# Designing a nanobody against a haloacid dehalogenase

The target is a haloacid dehalogenase from Chloroflexota, possibly a single domain of the protein.

Target sequence: MHKHKTAVFVKLIEDGKLPLRPGVKRLMKEVNDAGLLLGICTTSNEKAAQAVVNGLLSDIEFEFVLAGDIVSKKKPDPEIYNLALTKSGFSPEECIVIEDSRNGVLAARAAGLNIVATTNVYTASEDLSPANIIVTCLGDADGEKCELKKGGEGMDYEGVLHLSQLMDYFEPTK

Starting nanobody: EVQLVESGGGLVQAGGSLRLSCVASGIDLDLHVLAWYRQPPGNERDWVATIGLAATNYADSVKGRFTVSRDNAKNTLYLQMNSLEPEDTATYYCWDKDNRIWGQGTLVTVSS

In silico complex, binder last:
């Protein structure tokens, strides 16, 4: 019996800013529905992270929530992502990171992870090119649509970037 | 033309050591996330190790025996394999995660 597992690590919490980026919660639900591991890795302290989880994401199951104050070294140091790898037990090849900042992309890259970066008005001038895929957002069918900026060659998406497409893209066997 | 070429494979006795090389041409490996995979005879490719920019991760089956390193000046990824076991017999491939390309493979046979 073989069980392919994929872990998704999401950076969600930007210094108290709301609402969630388009498509983020949808992707989390897709991870939950697929029975795959979902974790949060955020620069916010534990109290702020839990407030967002309890307030906006109470219907989402997380394997862990890793807040920035539990690590001694902050992004771009990979410590928080190395901790996520240890807690998940997965290889870097089995993990997908959703990030939105250069420091977060550099941290995930230093840990050797697969990286999807989303842009926003606050990071629009940041160089996210170290990410494998760069999009404007993940997209929602009834909301803001995803526009591909870098990577994602061969993905057949229609403005909404789904978990299955990301898993297929990052599979090294083609 | 972009290529990754592995070398250093061969026949070795159990308990022995080998060092594999993966040399890139047509691309610069500096700052790339790189990995080693292996394909035992008649099986699928298995993950061996991934080297990120600051951290290296190993499959449990090779931890403590294998070491990944890179030499950016030589555009080369290395796999040092110590305390080899017959179960390590496989074709070894390097993978460039950033360019999504495979090397051609080098065969390692570990005899008992």

The site spans helical residues, including Pro78, Asn82, Pro92, Glu93, Arg109, Ala110 and Tyr169, along with Asn114 on a strand and loop residues such as Gly112 and Pro172. Numbering is sequential along each chain and follows no antibody scheme.

All structures and effects here come from computation, and none from experiment. Each candidate is compared with the working design, the best so far, and its edits carry forward only if it replaces that design. Edited residues belong to the binder, and the partners they touch belong to the target.

## The loops facing Arg109 and Pro92

Is there any binding benefit from Val33Thr with Asp98Glu? Val33 in CDR1 rests against the target's Gly112, and Asp98 in CDR3 forms a salt bridge with Arg109. None: the pair is predicted to be a large liability, and no reliable binding mode emerges. Glutamate keeps the charge but adds length, while threonine makes a nonpolar contact polar, so either could be responsible.

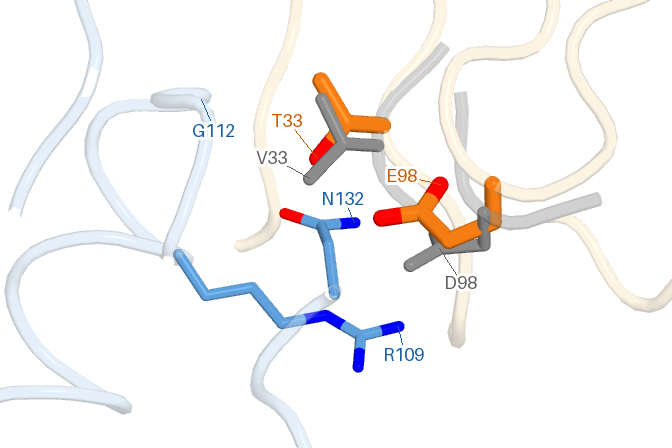
Val33Thr and Asp98Glu near the target's Arg109 and Gly112, with old side chains gray, new ones orange and target residues blue. These views use one predicted model apiece and draw its polar contacts as dashes; the description keeps to bonds found in a majority of the models.

Do His32Phe and Asn57Gly strengthen, weaken or preserve binding? His32 in CDR1 only grazes Arg109, while Asn57 in CDR2 lies against Pro92. They weaken it sharply, by this estimate, leaving the binder's placement uncertain. Glycine has no side chain to cover Pro92, though the phenylalanine may also contribute.

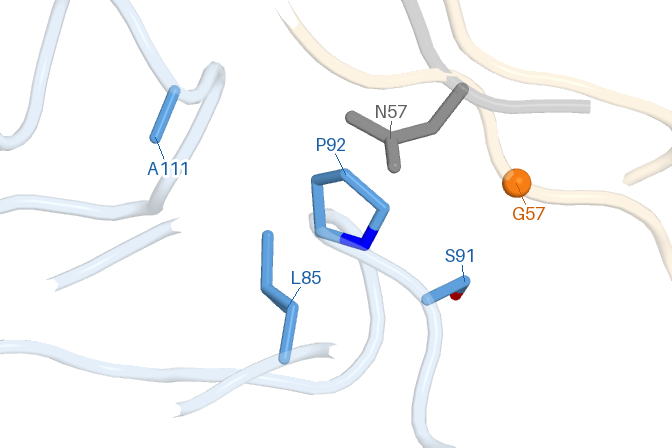
Asn57Gly beside the target's Leu85, Pro92 and Ala111.

Is Leu31Tyr with Asn57Thr an improvement or a regression? Leu31 in CDR1 hydrogen-bonds to Arg109 through its own backbone, and Asn57 touches Pro92. The prediction is a regression. Both contacts survive, but the binder's Leu53 loses its backbone hydrogen bond with Ala110, which suggests a small shift in CDR2.

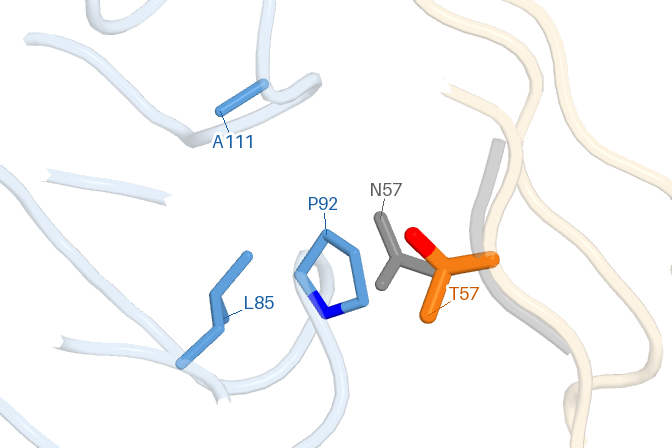
Asn57Thr beside the target's Leu85, Pro92 and Ala111.

Does binding gain anything from Ala54Gly? Ala54 in CDR2 touches Ala110, and their backbones share a hydrogen bond. The model shows neither benefit nor harm, so alanine stays. Glycine loses the packing but keeps the bond, implying that the methyl group adds little.

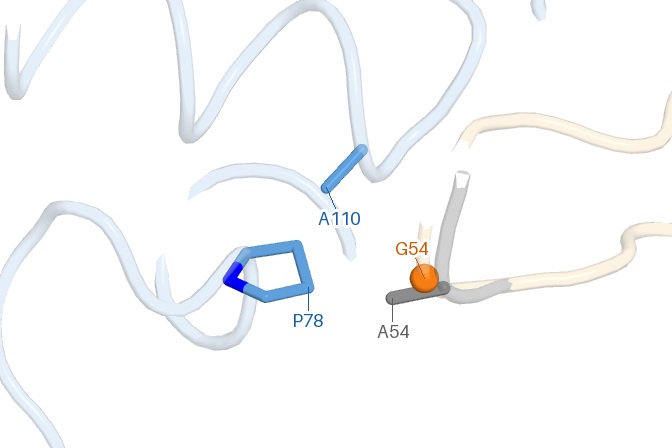
Ala54Gly near the target's Pro78 and Ala110.

## CDR3 and the surrounding contacts

What is the best estimate for Asp98His, which replaces the salt-bridge partner of Arg109? Binding is predicted to weaken greatly, and the complex cannot be modelled with confidence. Histidine is bulkier and lacks the negative charge, so this single edit points to a need for aspartate's charge, its compact shape, or both.

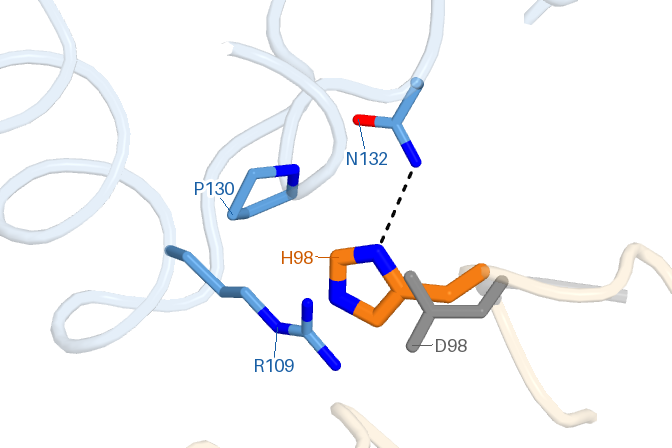
Asp98His near the target's Arg109 and Asn132.

Are Leu53Val and Arg100Tyr a step forward or back? Leu53 in CDR2 leans on Arg109 and bonds backbone to backbone with Ala110. Arg100 in CDR3 lies against Tyr169 and hydrogen-bonds to its backbone. The computed result is a long step back, with no dependable pose. Valine has less reach and tyrosine lacks arginine's flexible, charged tip, but their effects cannot be separated here.

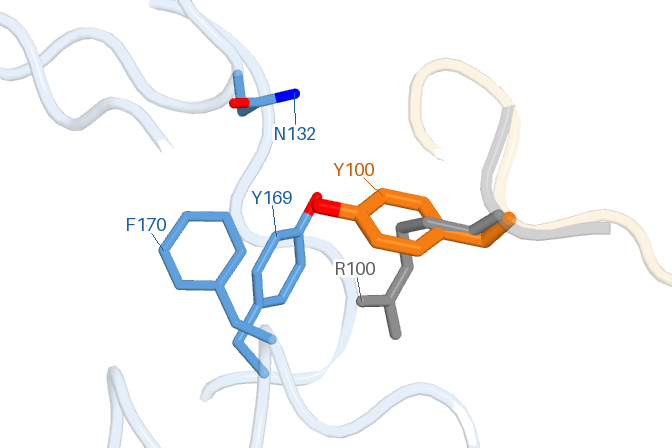
Arg100Tyr near the target's Tyr169 and Phe170, with the variant laid onto the earlier design's pose.

Is anything gained from Leu53Phe with Asp98Pro, at two positions that contact Arg109? No, a heavy loss is predicted, and the binder finds no convincing position. Proline removes the charge and constrains the CDR3 backbone, which could be enough whatever the phenylalanine does.

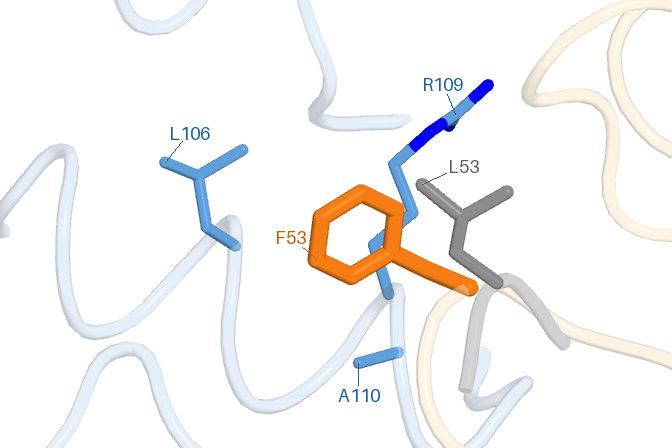
Leu53Phe near the target's Arg109 and Ala110, with the variant laid onto the earlier design's pose.

Does Arg100Leu, at the contact with Tyr169, strengthen, weaken or preserve binding? It weakens it severely, by this estimate, and no trustworthy complex results. Leucine's side chain can pack but cannot donate a hydrogen bond, so arginine's reach and polar tip probably matter.

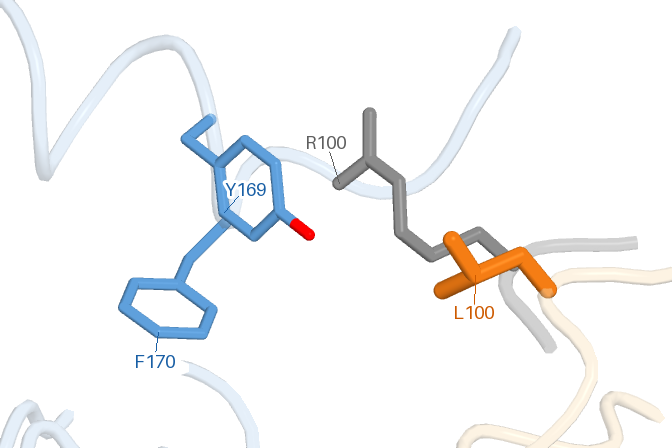
Arg100Leu beside the target's Tyr169 and Phe170.

Is Thr50Ser with Trp95Phe an improvement or a regression? Thr50 in CDR2 touches Pro92 and hydrogen-bonds to Glu93, while Trp95 in CDR3 rests on Pro172. It is a major predicted regression, with the pose left in doubt. Both edits shrink a side chain, perhaps leaving gaps over the prolines.

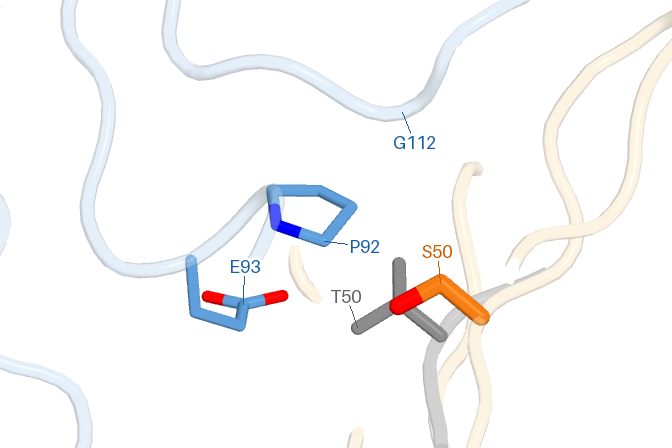
Thr50Ser near the target's Pro92, Glu93 and Gly112.

Is there any benefit from Ala35Lys with Asp98Glu? Ala35 in CDR1 just brushes Glu93, and Asp98 pairs with Arg109. None: the model shows a serious liability and no settled binding mode. Lysine may not fit where alanine sat. Glutamate at 98 has now fared badly in both pairings, which makes it suspect without isolating it.

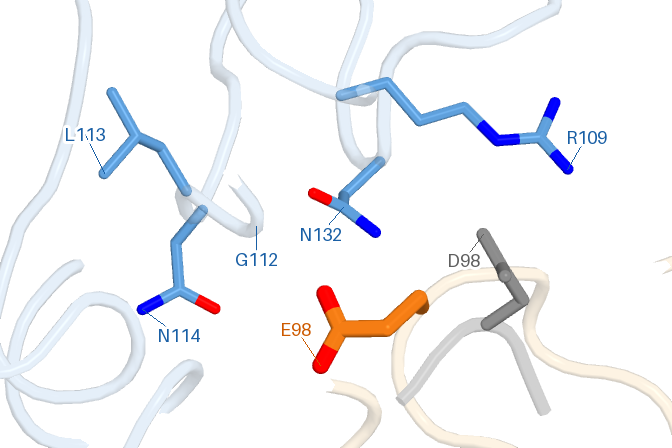
Asp98Glu near the target's Arg109 and Asn132.

## The surface around Ala110 and Asn114

What should we expect from Leu53Phe alone, where leucine contacts Arg109 and Ala110? Binding weakens, by this estimate. Phenylalanine touches Ala110 but loses both the Arg109 packing and the backbone hydrogen bond, as though the ring displaces the loop. The drop is smaller than with Asp98Pro included, implicating the proline in that earlier result.

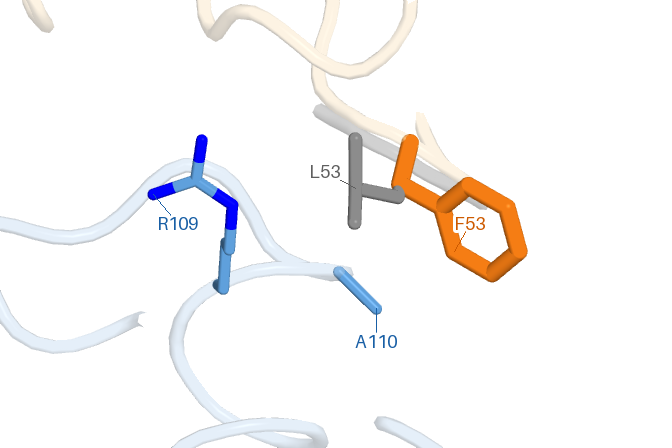
Leu53Phe beside the target's Arg109 and Ala110.

Is Ala55Ser an improvement or a regression? Ala55 in CDR2 holds Ala110 through a hydrogen bond between their backbones. It is a predicted improvement and becomes the working design. Serine keeps that bond and adds hydrogen bonds to Asn82 and the Ala110 backbone, apparently reaching surface that alanine leaves unused.

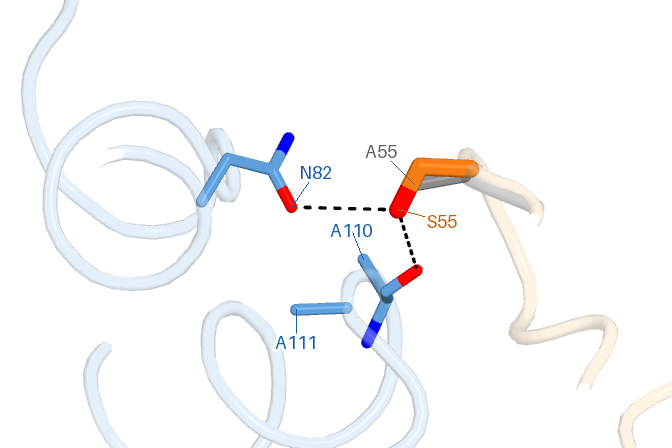
Ala55Ser among the target's Asn82, Ala110 and Ala111.

Does binding benefit from Lys97Asn with Arg100Asp? Lys97 in CDR3 forms a salt bridge with Glu93 and hydrogen-bonds to Asn114 and the Gly112 backbone, while Arg100 holds Tyr169. No, the computed cost is large, and the binder's position becomes unclear. Both replacements are shorter and lose a positive charge, probably disrupting these links.

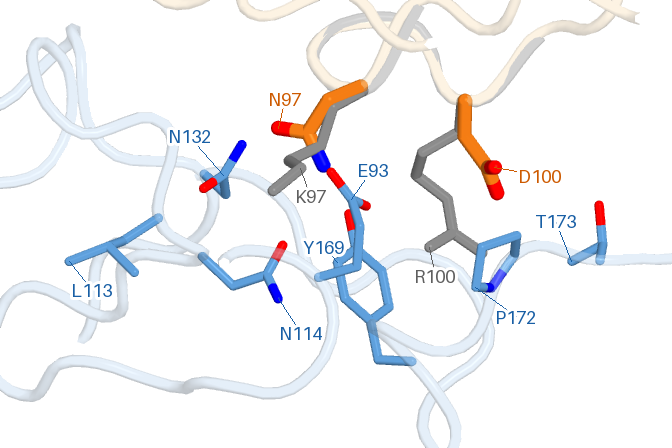
Lys97Asn and Arg100Asp near the target's Glu93, Asn114 and Tyr169, with the variant laid onto the earlier design's pose.

Do Leu31Gln and Asn57His strengthen, weaken or preserve binding? Leu31 bonds to Arg109 through its backbone, and Asn57 sits on Pro92. They strengthen it, by this estimate, and both join the working design. Gln31 keeps the same bond, while His57 covers Leu85 as well as Pro92 and hydrogen-bonds to the Ala111 backbone. A ring that both packs and bonds is a plausible explanation, though neither edit appears alone.

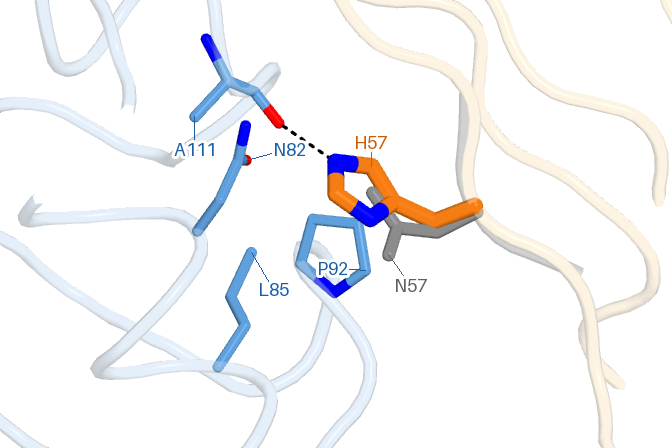
Asn57His among the target's Leu85, Pro92 and Ala111.

## CDR2 and the patch by Pro78

Is Gly52Ser with Asp98Lys an advance or a setback? Gly52 in CDR2 skims the target from Arg109 to Gly112, and Asp98 pairs with Arg109. It is a large predicted setback, without a credible pose. Lysine would put like charges together, and serine may crowd a close approach.

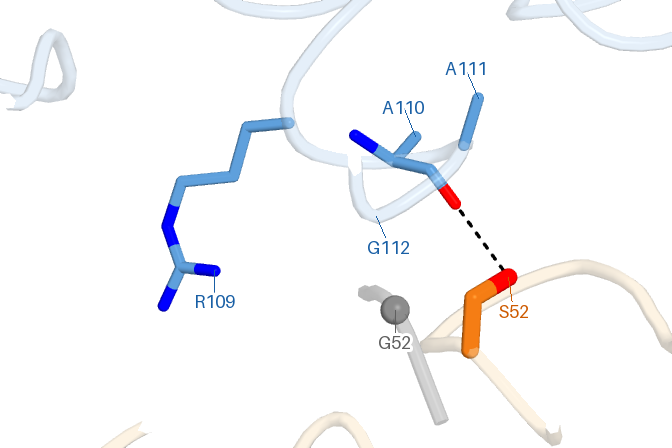
Gly52Ser beside the target's Arg109, Ala110, Ala111 and Gly112.

Is there any binding benefit from Asp28Leu with Ser55Leu? Asp28 in CDR1 has no lasting target contact, while Ser55 hydrogen-bonds to Asn82 and Ala110. Yes, there is a predicted benefit, and both edits carry forward. Leu28 likewise makes no stable contact, but Leu55 keeps the backbone bond to Ala110 and nestles against Pro78, Asn82 and Ala111.

Elsewhere on the binder, Val33 gains packing on Arg109 and Thr50 on Gly112, Tyr37 hydrogen-bonds to Glu93, and Lys97 loses its packing on Asn114. Filling the patch by Pro78 may be worth more than serine's polar bonds, although a contribution from Leu28 remains possible.

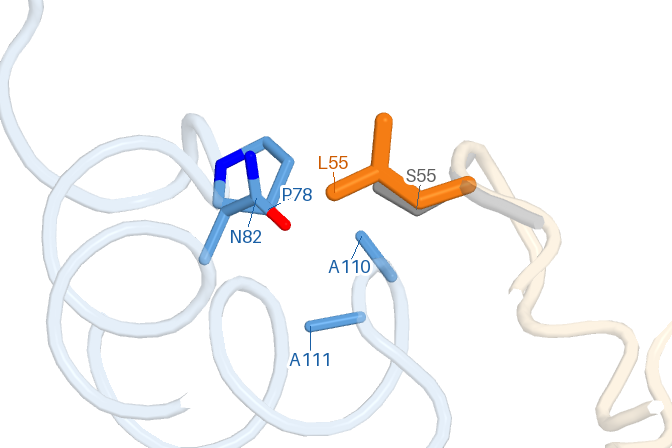
Ser55Leu among the target's Pro78, Asn82, Ala110 and Ala111.

What is the best estimate for Leu55Phe with Lys97Leu? Leu55 fills the patch by Pro78, and Lys97 links Glu93, Gly112 and Asn114. Modelled binding weakens greatly, and no firm arrangement emerges. Leucine cannot make lysine's salt bridge or side-chain hydrogen bonds, so phenylalanine at 55 is not necessarily at fault.

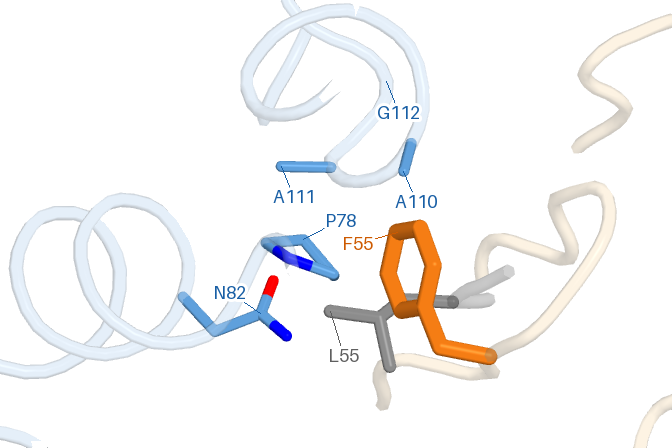
Leu55Phe near the target's Pro78, Asn82 and Ala111.

Is Leu53Glu with Ala54Tyr an improvement or a regression? Both original residues bond to the Ala110 backbone, and Leu53 also packs against and bonds to Arg109. The prediction is a steep regression. Glu53 merely grazes Ala110, forming no salt bridge with Arg109, and Tyr54 only skims Pro78 and Ala110. The binder's Leu55 loses its backbone bond, and Val33 and Thr50 lose their recently gained packing, although Lys97 regains its packing on Asn114. The new side chains appear to push CDR2 away.

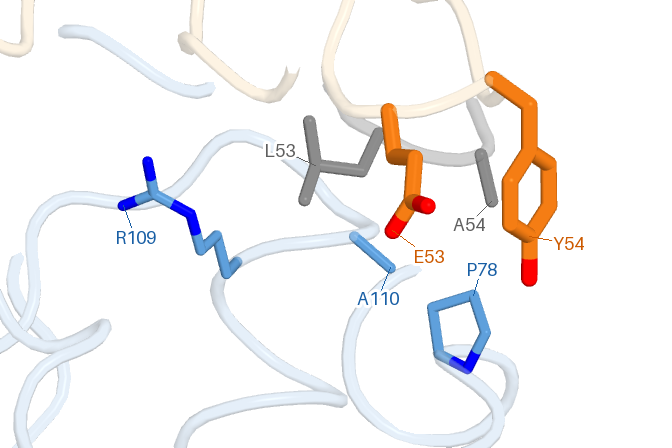
Leu53Glu and Ala54Tyr near the target's Pro78, Arg109 and Ala110.

## What the target wants from a binder

The best design carries Asp28Leu, Leu31Gln, Ala55Leu and Asn57His. It is predicted to bind far better than the starting nanobody, with a confidently modelled interface.

Final sequence: EVQLVESGGGLVQAGGSLRLSCVASGILLDQHVLAWYRQPPGNERDWVATIGLALTHYADSVKGRFTVSRDNAKNTLYLQMNSLEPEDTATYYCWDKDNRIWGQGTLVTVSS

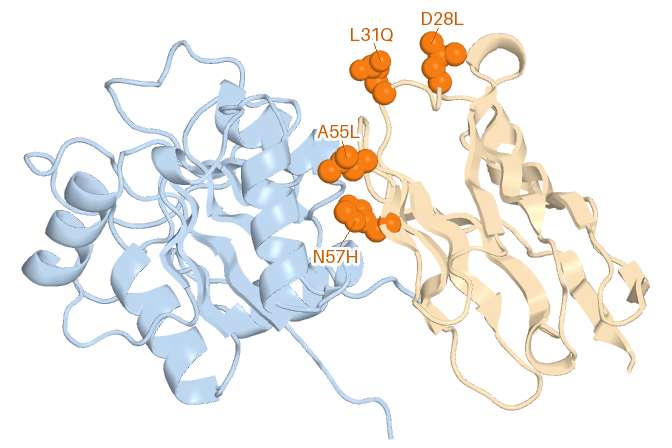
The final complex, with the target pale blue, the binder pale orange and side chains that differ from the start as orange spheres.

The predictions favor a CDR2 whose backbone at positions 53 to 55 lies close against the target's Ala110. They favor leucine at 53, a small residue at 54, leucine at 55 to cover Pro78 and Ala111, and histidine at 57 to pack and hydrogen-bond beside Pro92. The last two preferences come from paired edits.

In CDR3, they favor Asp98 opposite the target's Arg109, Arg100 reaching Tyr169 and, on less direct evidence, Lys97 opposite Glu93. The binder's Tyr37, Trp47 and Thr50 support the contact around Pro92 and Glu93, while Trp95 and Trp102 cover Pro172, though none of these is tested alone.

The predictions argue against removing or reversing those CDR3 charges, against assuming that glutamate can stand in for Asp98, and against bulky replacements that pull the CDR2 backbone away from Ala110.